# A nanobody against a Chloroflexia ester cyclase

The binder covers a patch of helices and loops on an ester cyclase from a Chloroflexia bacterium, where hydrophobic side chains lie among charged ones. It is a nanobody (VHH) of 112 residues. All structures and outcomes here are computed rather than measured, so any effect on binding is a prediction that may not hold.

Target sequence: MSTDVNNALVRRWYDEFINGHDVDVLDALLAPDFVSHFLSGETGRSRDELKQIDGAMYAAFPDLRVAVEDMVVEGDRVAVRYSSQGTHGGNALGVPATGKAIAGTSMDIFRIADGKIAERWAELDFTGLLRQIGALPG

Starting binder: EVQLVESGGGLVQAGGSLRLSCVASGITFDDGLHAWYRQPPGNERDWVATILGDESGEADSVKGRFTVSRDNAKNTLYLQMNSLEPEDTATYYCWDFDYMIWGQGTLVTVSS

Computed backbone of the complex, before any changes:
Amino acid sequence: MSTDVNNALVRRWYDEFINGHDVDVLDALLAPDFVSHFLSGETGRSRDELKQIDGAMYAAFPDLRVAVEDMVVEGDRVAVRYSSQGTHGGNALGVPATGKAIAGTSMDIFRIADGKIAERWAELDFTGLLRQIGALPG
Amino acid sequence: EVQLVESGGGLVQAGGSLRLSCVASGITFDDGLHAWYRQPPGNERDWVATILGDESGEADSVKGRFTVSRDNAKNTLYLQMNSLEPEDTATYYCWDFDYMIWGQGTLVTVSS
Repeated sequence: MSTDVNNALVRRWYDEFINGHDVDVLDALLAPDFVSHFLSGETGRSRDELKQIDGAMYAAFPDLRVAVEDMVVEGDRVAVRYSSQGTHGGNALGVPATGKAIAGTSMDIFRIADGKIAERWAELDFTGLLRQIGALPG
Repeated sequence: EVQLVESGGGLVQAGGSLRLSCVASGITFDDGLHAWYRQPPGNERDWVATILGDESGEADSVKGRFTVSRDNAKNTLYLQMNSLEPEDTATYYCWDFDYMIWGQGTLVTVSS
């Protein structure tokens, strides 16, 4: 699998899926047996579950944008460090809109198989997000 | 099948206490993100408390009175509610962020 192909595929994840707020792009990007991992010890999330999670995130943060800060491609793996920003403008996911700005940094590792994203491991700063919108102290 | 089941609700007089439980099946509660919400009669569902790892936060209206905790050995999330007021009357829901599911709810009625 070419590193140029793997790079381009993962850039579509950020440019089209995340920044386009378009969960249906995942149908073109993901392998049939795709799984995404958010927390240690959990089973992982399917394509349809990821659509629901990110759809709810776009509702909570309608102006959510990310920027790829670093990308490393090695074999069938792509590692990404990215930054995010947005405004807490929706009543989705349990906390009413606060109007507060949020910002953070996160990392993903992707595994590519047969020209599709087959697996993703995410490290998200949920604690930082919750503190910024007032759902955790500090 | 993934399920959350709340229990421990009931009728209580103002100033009283209740402890709600949320038992998970089909998933394992871990150090992830979990929360309690409530829906007062005729109103929208409101956030009550969140727990992530060893950290927790409560809505201003319940701060100092409600405490969220988790017992991983029992696969159970708890909400300890003290100094209850009639305004706390609501159906209380447990919620899991990773699976984005609600329990069926447990009714708490606080009489004056």

Numbering is sequential along each chain and follows no antibody scheme. At the start, the binder's Leu33 (CDR1) rests on the target's Leu130, while framework residues Tyr37 and Trp47 meet the target's Gly94 and Ala135. CDR2 faces the helix around target Thr127, and CDR3 reaches target Arg45, Ile53, Leu93 and Phe126. Each step makes one or two substitutions in the best design so far and is compared with it.

## CDR2 and the neighbouring CDR3 loop

Step 1 changes the binder's Glu58 to Tyr, in CDR2, and scores about level with the start. Neither side chain holds a steady contact with the target, and the substitution is not kept.

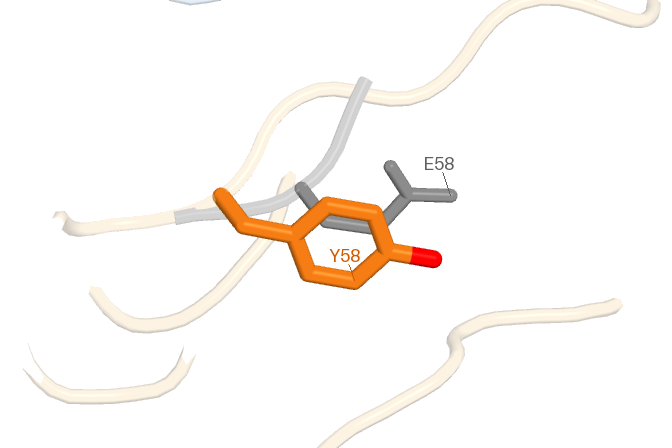
Glu58 to Tyr, with the old side chain in gray and the new in orange; target residues, blue in the close-ups, are too distant to appear here. In every panel, a dashed line is a polar contact in that particular model; the text goes by what most predictions agree on, which may be fewer bonds.

Ser56 to Gly and Gly57 to Pro, combined in step 2, score below the start and are dropped. Both original residues graze the target's Leu136 and Pro137, but the variant cannot be placed reliably. Either change could alter the shape of CDR2.

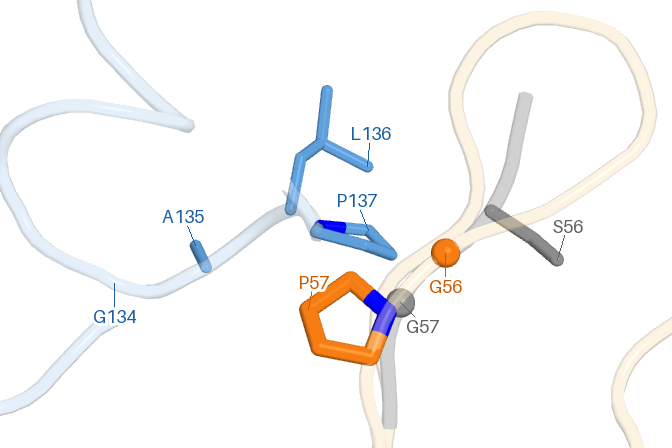
Ser56 to Gly and Gly57 to Pro beside target Gly134, Ala135, Leu136 and Pro137.

In step 3, Leu52 to Tyr scores above the start and becomes the best design so far. Leucine lies against the target's Thr127 and Leu136; tyrosine keeps Thr127 and reaches Phe126 and Leu130, while binder Glu55 takes up Leu136. A broad ring probably covers this largely hydrophobic helix face better.

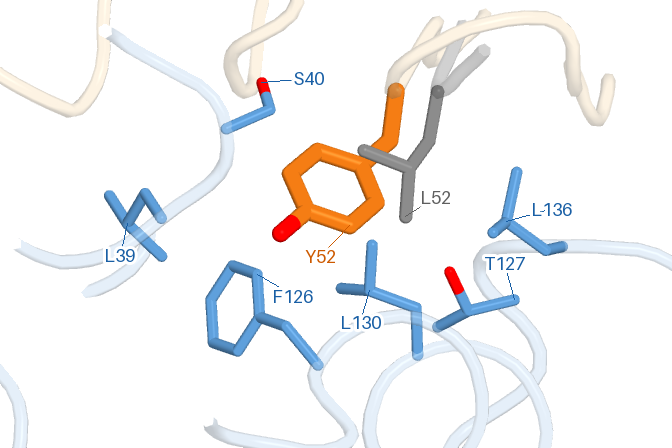
Leu52 to Tyr near target Phe126, Thr127, Leu130 and Leu136.

Step 4 pairs Phe97 to Gly with Tyr99 to Arg in CDR3, and the design scores below the best so far. Phe97 had nestled among the target's Leu39, Ile53, Leu93 and Phe126, with Tyr99 against Arg45; the variant has no dependable binding position. Losing the ring or bringing two arginines together could each be responsible, and both changes are discarded.

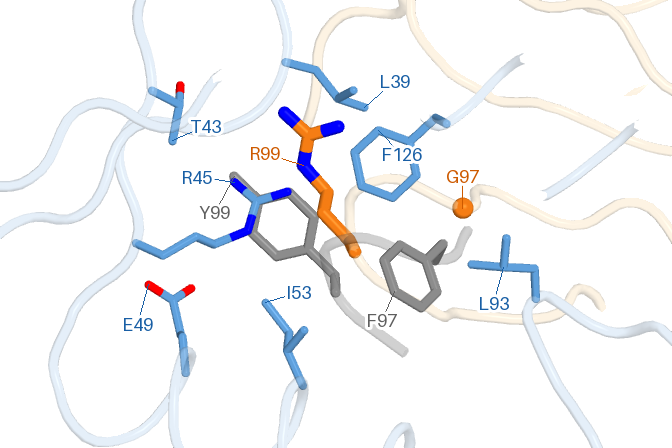
Phe97 to Gly and Tyr99 to Arg with target Leu39, Arg45, Ile53, Leu93 and Phe126.

Glu55 to Trp, in step 5, scores far below the best design so far. The glutamate forms a salt bridge with the target's Arg131 and touches Leu136, whereas the tryptophan variant finds no convincing fit. Lost charge pairing, added bulk or both may explain this, and Glu55 stays.

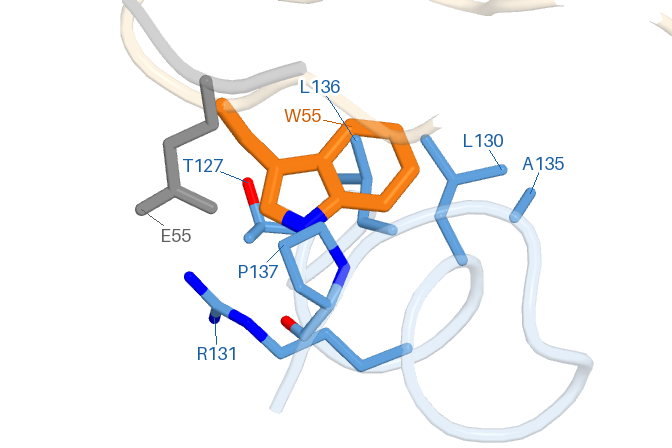
Glu55 to Trp, overlaid on the earlier pose, near target Arg131 and Leu136.

Step 6 tries Tyr52 to Arg, which also scores far below. The ring that covered target Phe126, Thr127 and Leu130 gives way to a flexible, charged chain, and the complex becomes uncertain. This surface appears to prefer a nonpolar partner, so tyrosine remains.

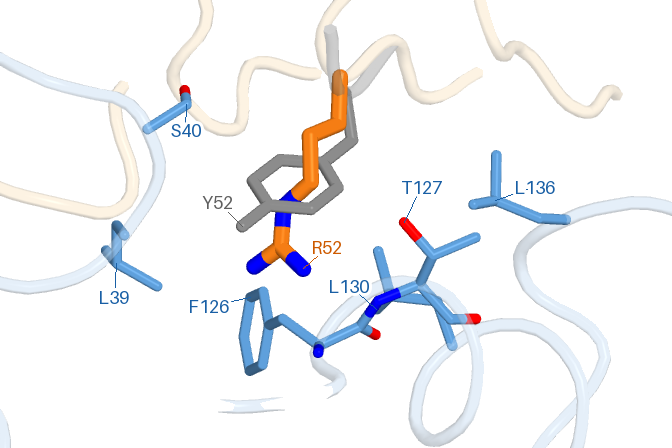
Tyr52 to Arg, overlaid on the earlier pose, near target Phe126, Thr127 and Leu130.

## CDR3 and the flanking loops

With Met100 to Gln in step 7, the design scores above the best so far and replaces it. Methionine only brushes the target's Gln52 and Ala56, while glutamine settles against Ala56. Binder Tyr99 trades its contact with target Arg45 for a backbone hydrogen bond to Gln52. Binder Asp30 pairs with Arg45 and Trp95 reaches target Gly94, although Tyr37 loses a hydrogen bond to the target's Leu93 backbone. The benefit may come from this wider resettling.

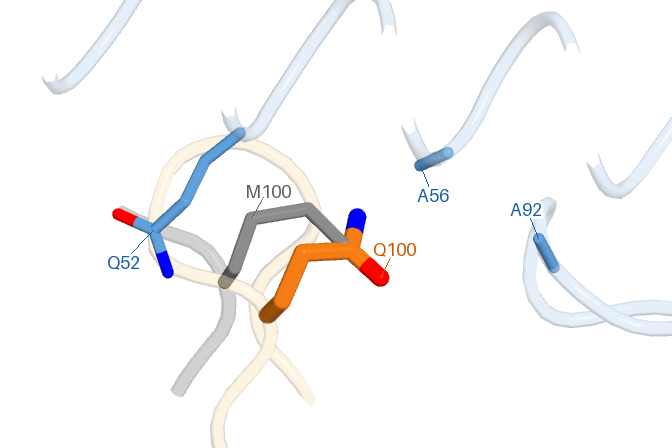
Met100 to Gln near target Gln52, Ala56 and Ala92.

Step 8 combines Asp31 to Gly, in CDR1, with Tyr52 to Phe and leaves the score essentially unchanged. Position 31 only skims the target either way. Phenylalanine keeps the tyrosine's contacts and adds target Leu39, suggesting that the ring matters more than its hydroxyl, though the two changes could offset each other. Neither is kept.

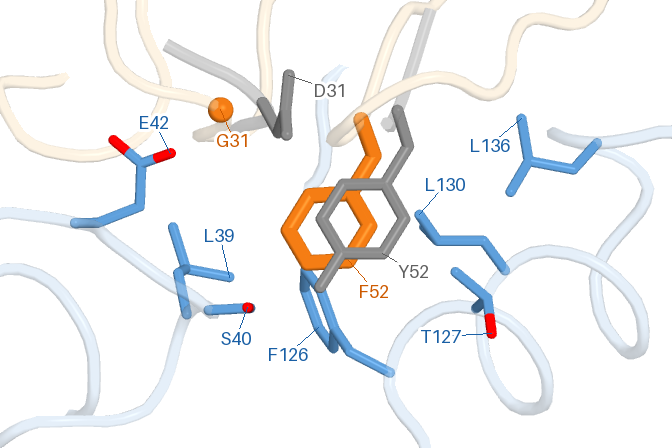
Asp31 to Gly and Tyr52 to Phe with target Leu39, Ser40, Phe126, Thr127 and Leu130.

Phe97 to Leu scores below the best design so far in step 9 and is rejected. Phenylalanine contacts the target's Ile53, Met57, Leu93 and Phe126, but leucine just grazes the last two. The Asp30 salt bridge and Tyr99 hydrogen bond also disappear. Leucine seems too small for this hydrophobic site.

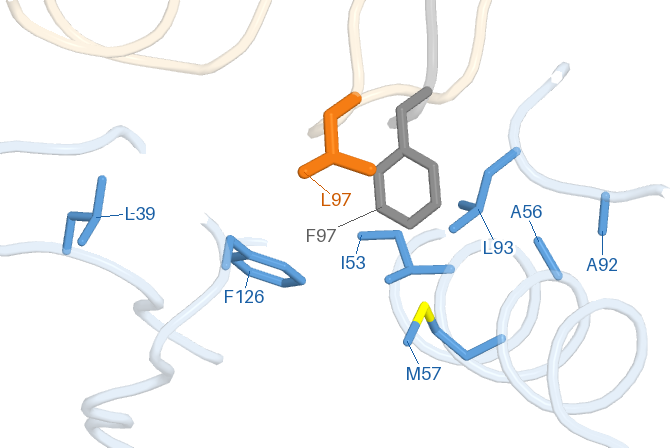
Phe97 to Leu among target Ile53, Met57, Leu93 and Phe126.

Step 10 brings together Gly53 to Leu and Glu58 to Tyr, scores above the best design so far, and is carried forward. Position 53 goes from no steady contact to a light touch on target Thr127, position 58 stays clear, and binder Asp30 loses its salt bridge. Tyr58 alone made little difference earlier, which points tentatively to Leu53, but the contacts hardly explain the gain.

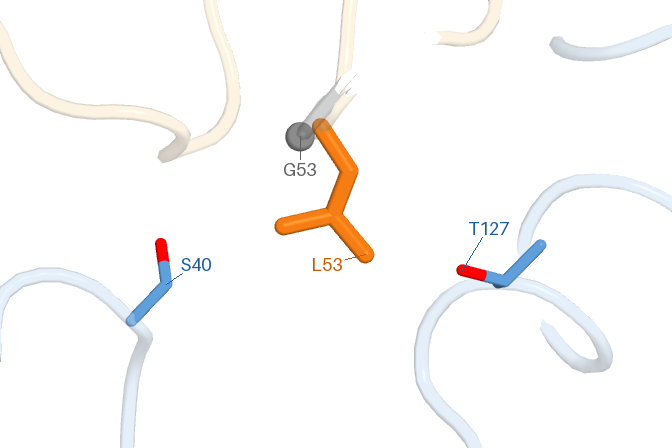
Gly53 to Leu near target Ser40 and Thr127.

In step 11, Gly57 to Val with Trp95 to Ser scores far below and is set aside. Gly57 had skirted target Ala135 to Pro137, and Trp95 had covered Leu93 and Gly94; the variant has no trustworthy placement. Crowding at 57 and loss of the large ring at 95 are both plausible causes.

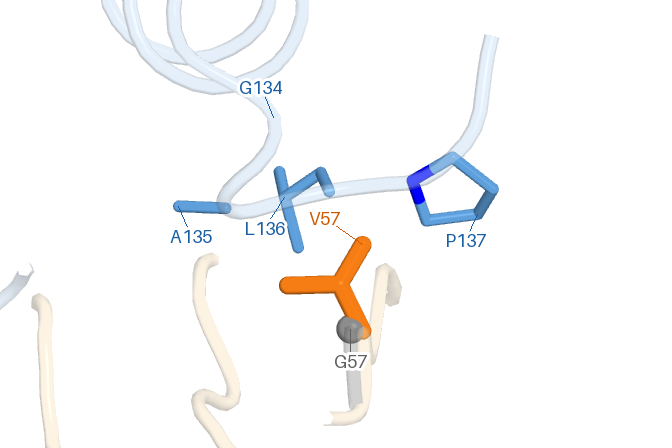
Gly57 to Val, overlaid on the earlier pose, beside target Gly134 to Pro137.

## The charged loop and the binder's periphery

Asp30 to Gly and Asp98 to Arg, in step 12, score above the best design so far, and both are kept. Position 30 gives up contact with the target's Ser40 and Gly41. Asp98 had paired with target Arg45; arginine instead forms salt bridges with Glu42 and Glu49 and hydrogen bonds to Thr43 and the backbone of Thr43 and Gly44. This network may outweigh the nearby like charge of Arg45, although this step cannot separate the two substitutions.

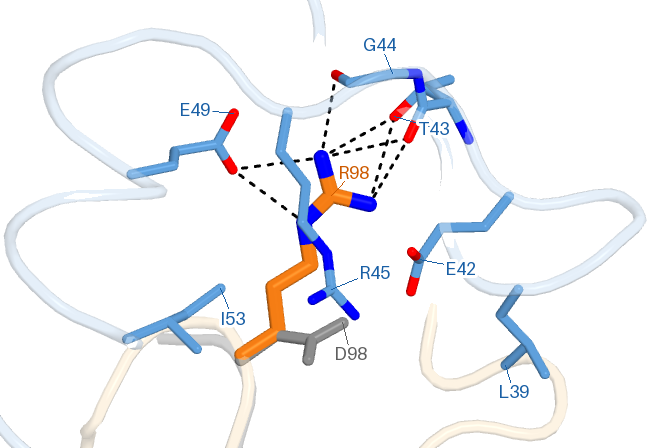
Asp98 to Arg with target Glu42, Thr43, Gly44, Arg45 and Glu49.

Step 13, Asp54 to Gly, scores below and is not retained. Neither residue steadily touches the target, and binder Tyr52 even gains target Leu39. The contacts leave the drop unexplained, though glycine might loosen CDR2.

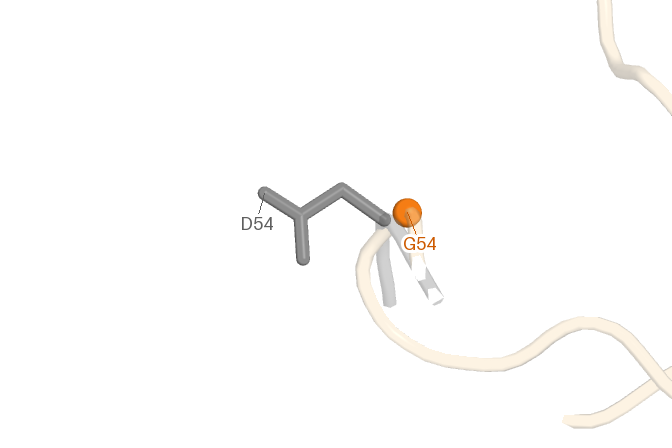
Asp54 to Gly, with no target residue near enough to draw.

Changing Arg98 to Phe in step 14 gives a design that scores below the best so far, and it is dropped. The ring finds the target's Phe38, Leu39 and Phe126 but gives up the arginine's salt bridges and hydrogen bonds. Binder Tyr99 also shifts from target Gln52 to Arg45. The new hydrophobic contacts apparently do not repay these losses.

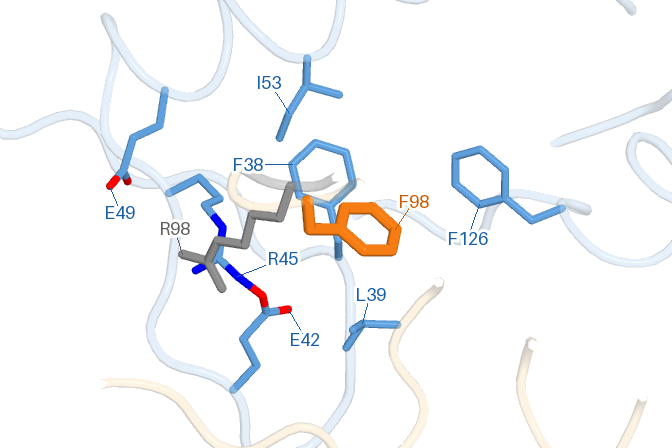
Arg98 to Phe near target Phe38, Leu39, Glu42, Glu49 and Phe126.

Step 15 reverts Arg98 to Asp and likewise scores below. Aspartate regains its salt bridge to target Arg45, but loses the wider network and sits near the like charge of Glu42. Because Gly30 is unchanged, this shows that Arg98 makes its own contribution, and it stays.

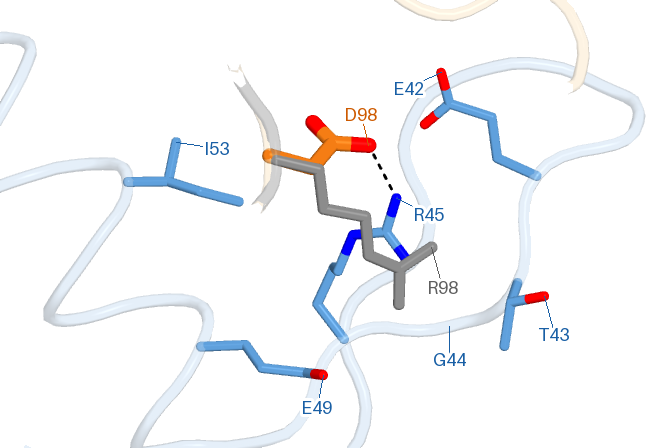
Arg98 to Asp with target Glu42, Arg45 and Glu49.

Thr50 to Ser, at the base of CDR2, scores below in step 16 and is discarded. Threonine sits against the target's Ala135, whereas serine makes only glancing contact with Ala135 and Leu136. The missing methyl group probably filled a small gap.

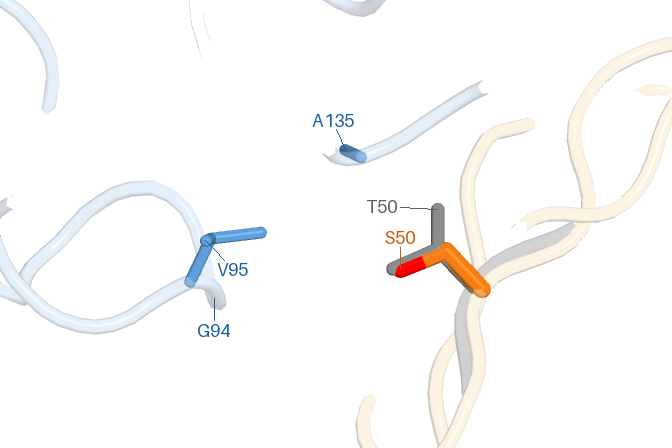
Thr50 to Ser near target Gly94, Val95 and Ala135.

In step 17, His34 to Gln scores above the best design so far and takes its place. Neither side chain at this CDR1 position has a steady target contact, but binder Tyr52 now reaches target Leu39. That contact also appeared in lower-scoring variants, so the reason for the gain is unclear.

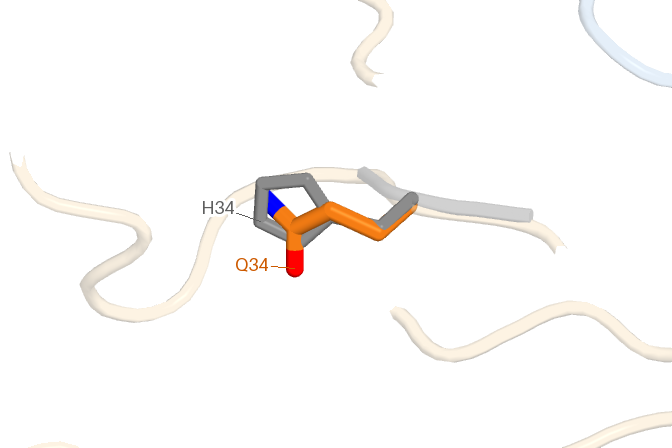
His34 to Gln, with no target residue within drawing distance.

Step 18 changes Phe97 to Met, which scores far below and is rejected. Of the ring's target partners, Ile53, Met57, Leu93 and Phe126, methionine keeps only Phe126. Binder Thr50 and Tyr99 lose their contacts too. As with leucine, hydrophobicity without the ring's shape seems insufficient.

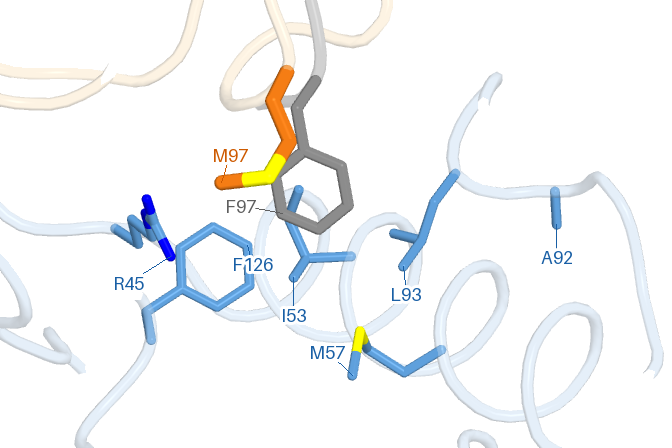
Phe97 to Met among target Ile53, Met57, Leu93 and Phe126.

## What the target asks of a binder

The best design overall comes from step 17 and scores far above the start, with a confidently predicted interface. It carries Asp30 to Gly, His34 to Gln, Leu52 to Tyr, Gly53 to Leu, Glu58 to Tyr, Asp98 to Arg and Met100 to Gln.

Final binder: EVQLVESGGGLVQAGGSLRLSCVASGITFGDGLQAWYRQPPGNERDWVATIYLDESGYADSVKGRFTVSRDNAKNTLYLQMNSLEPEDTATYYCWDFRYQIWGQGTLVTVSS

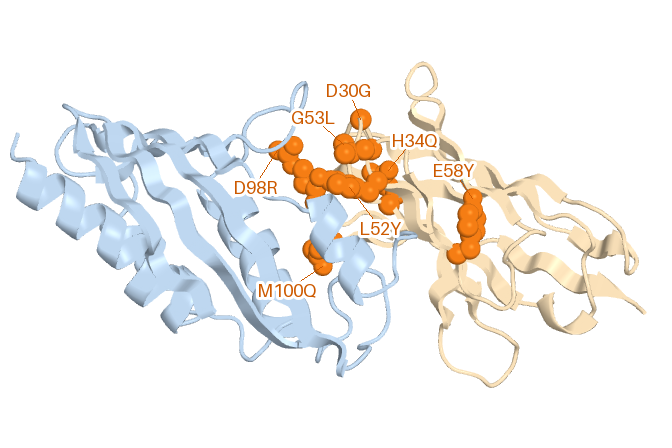
The final complex, with the target in pale blue, the binder in pale orange and the changed side chains as orange spheres.

The predictions favor aromatic rings on both sides of the interface's hydrophobic centre, the target's Phe126. Binder Phe97 fills the site it forms with Ile53, Met57 and Leu93, while Tyr52, or possibly Phe, covers the face extending to Leu39, Thr127 and Leu130. Around them, the predictions favor binder Arg98 for the target's Glu42 and Glu49, Glu55 opposite Arg131, Thr50 against Ala135 and Gln100 beside Gln52. Binder Tyr37, Trp47 and Trp95 cover the target loop from Leu93 to Pro96.

They disfavor Leu or Met at 97, Arg at 52, Trp at 55, Ser at 50, and Asp or Phe at 98. Replacing Gly57 or Trp95 calls for caution, although each was changed only as part of a pair. Positions 34 and 54 affect the predicted outcome without steady target contact, so residues outside the interface also deserve attention.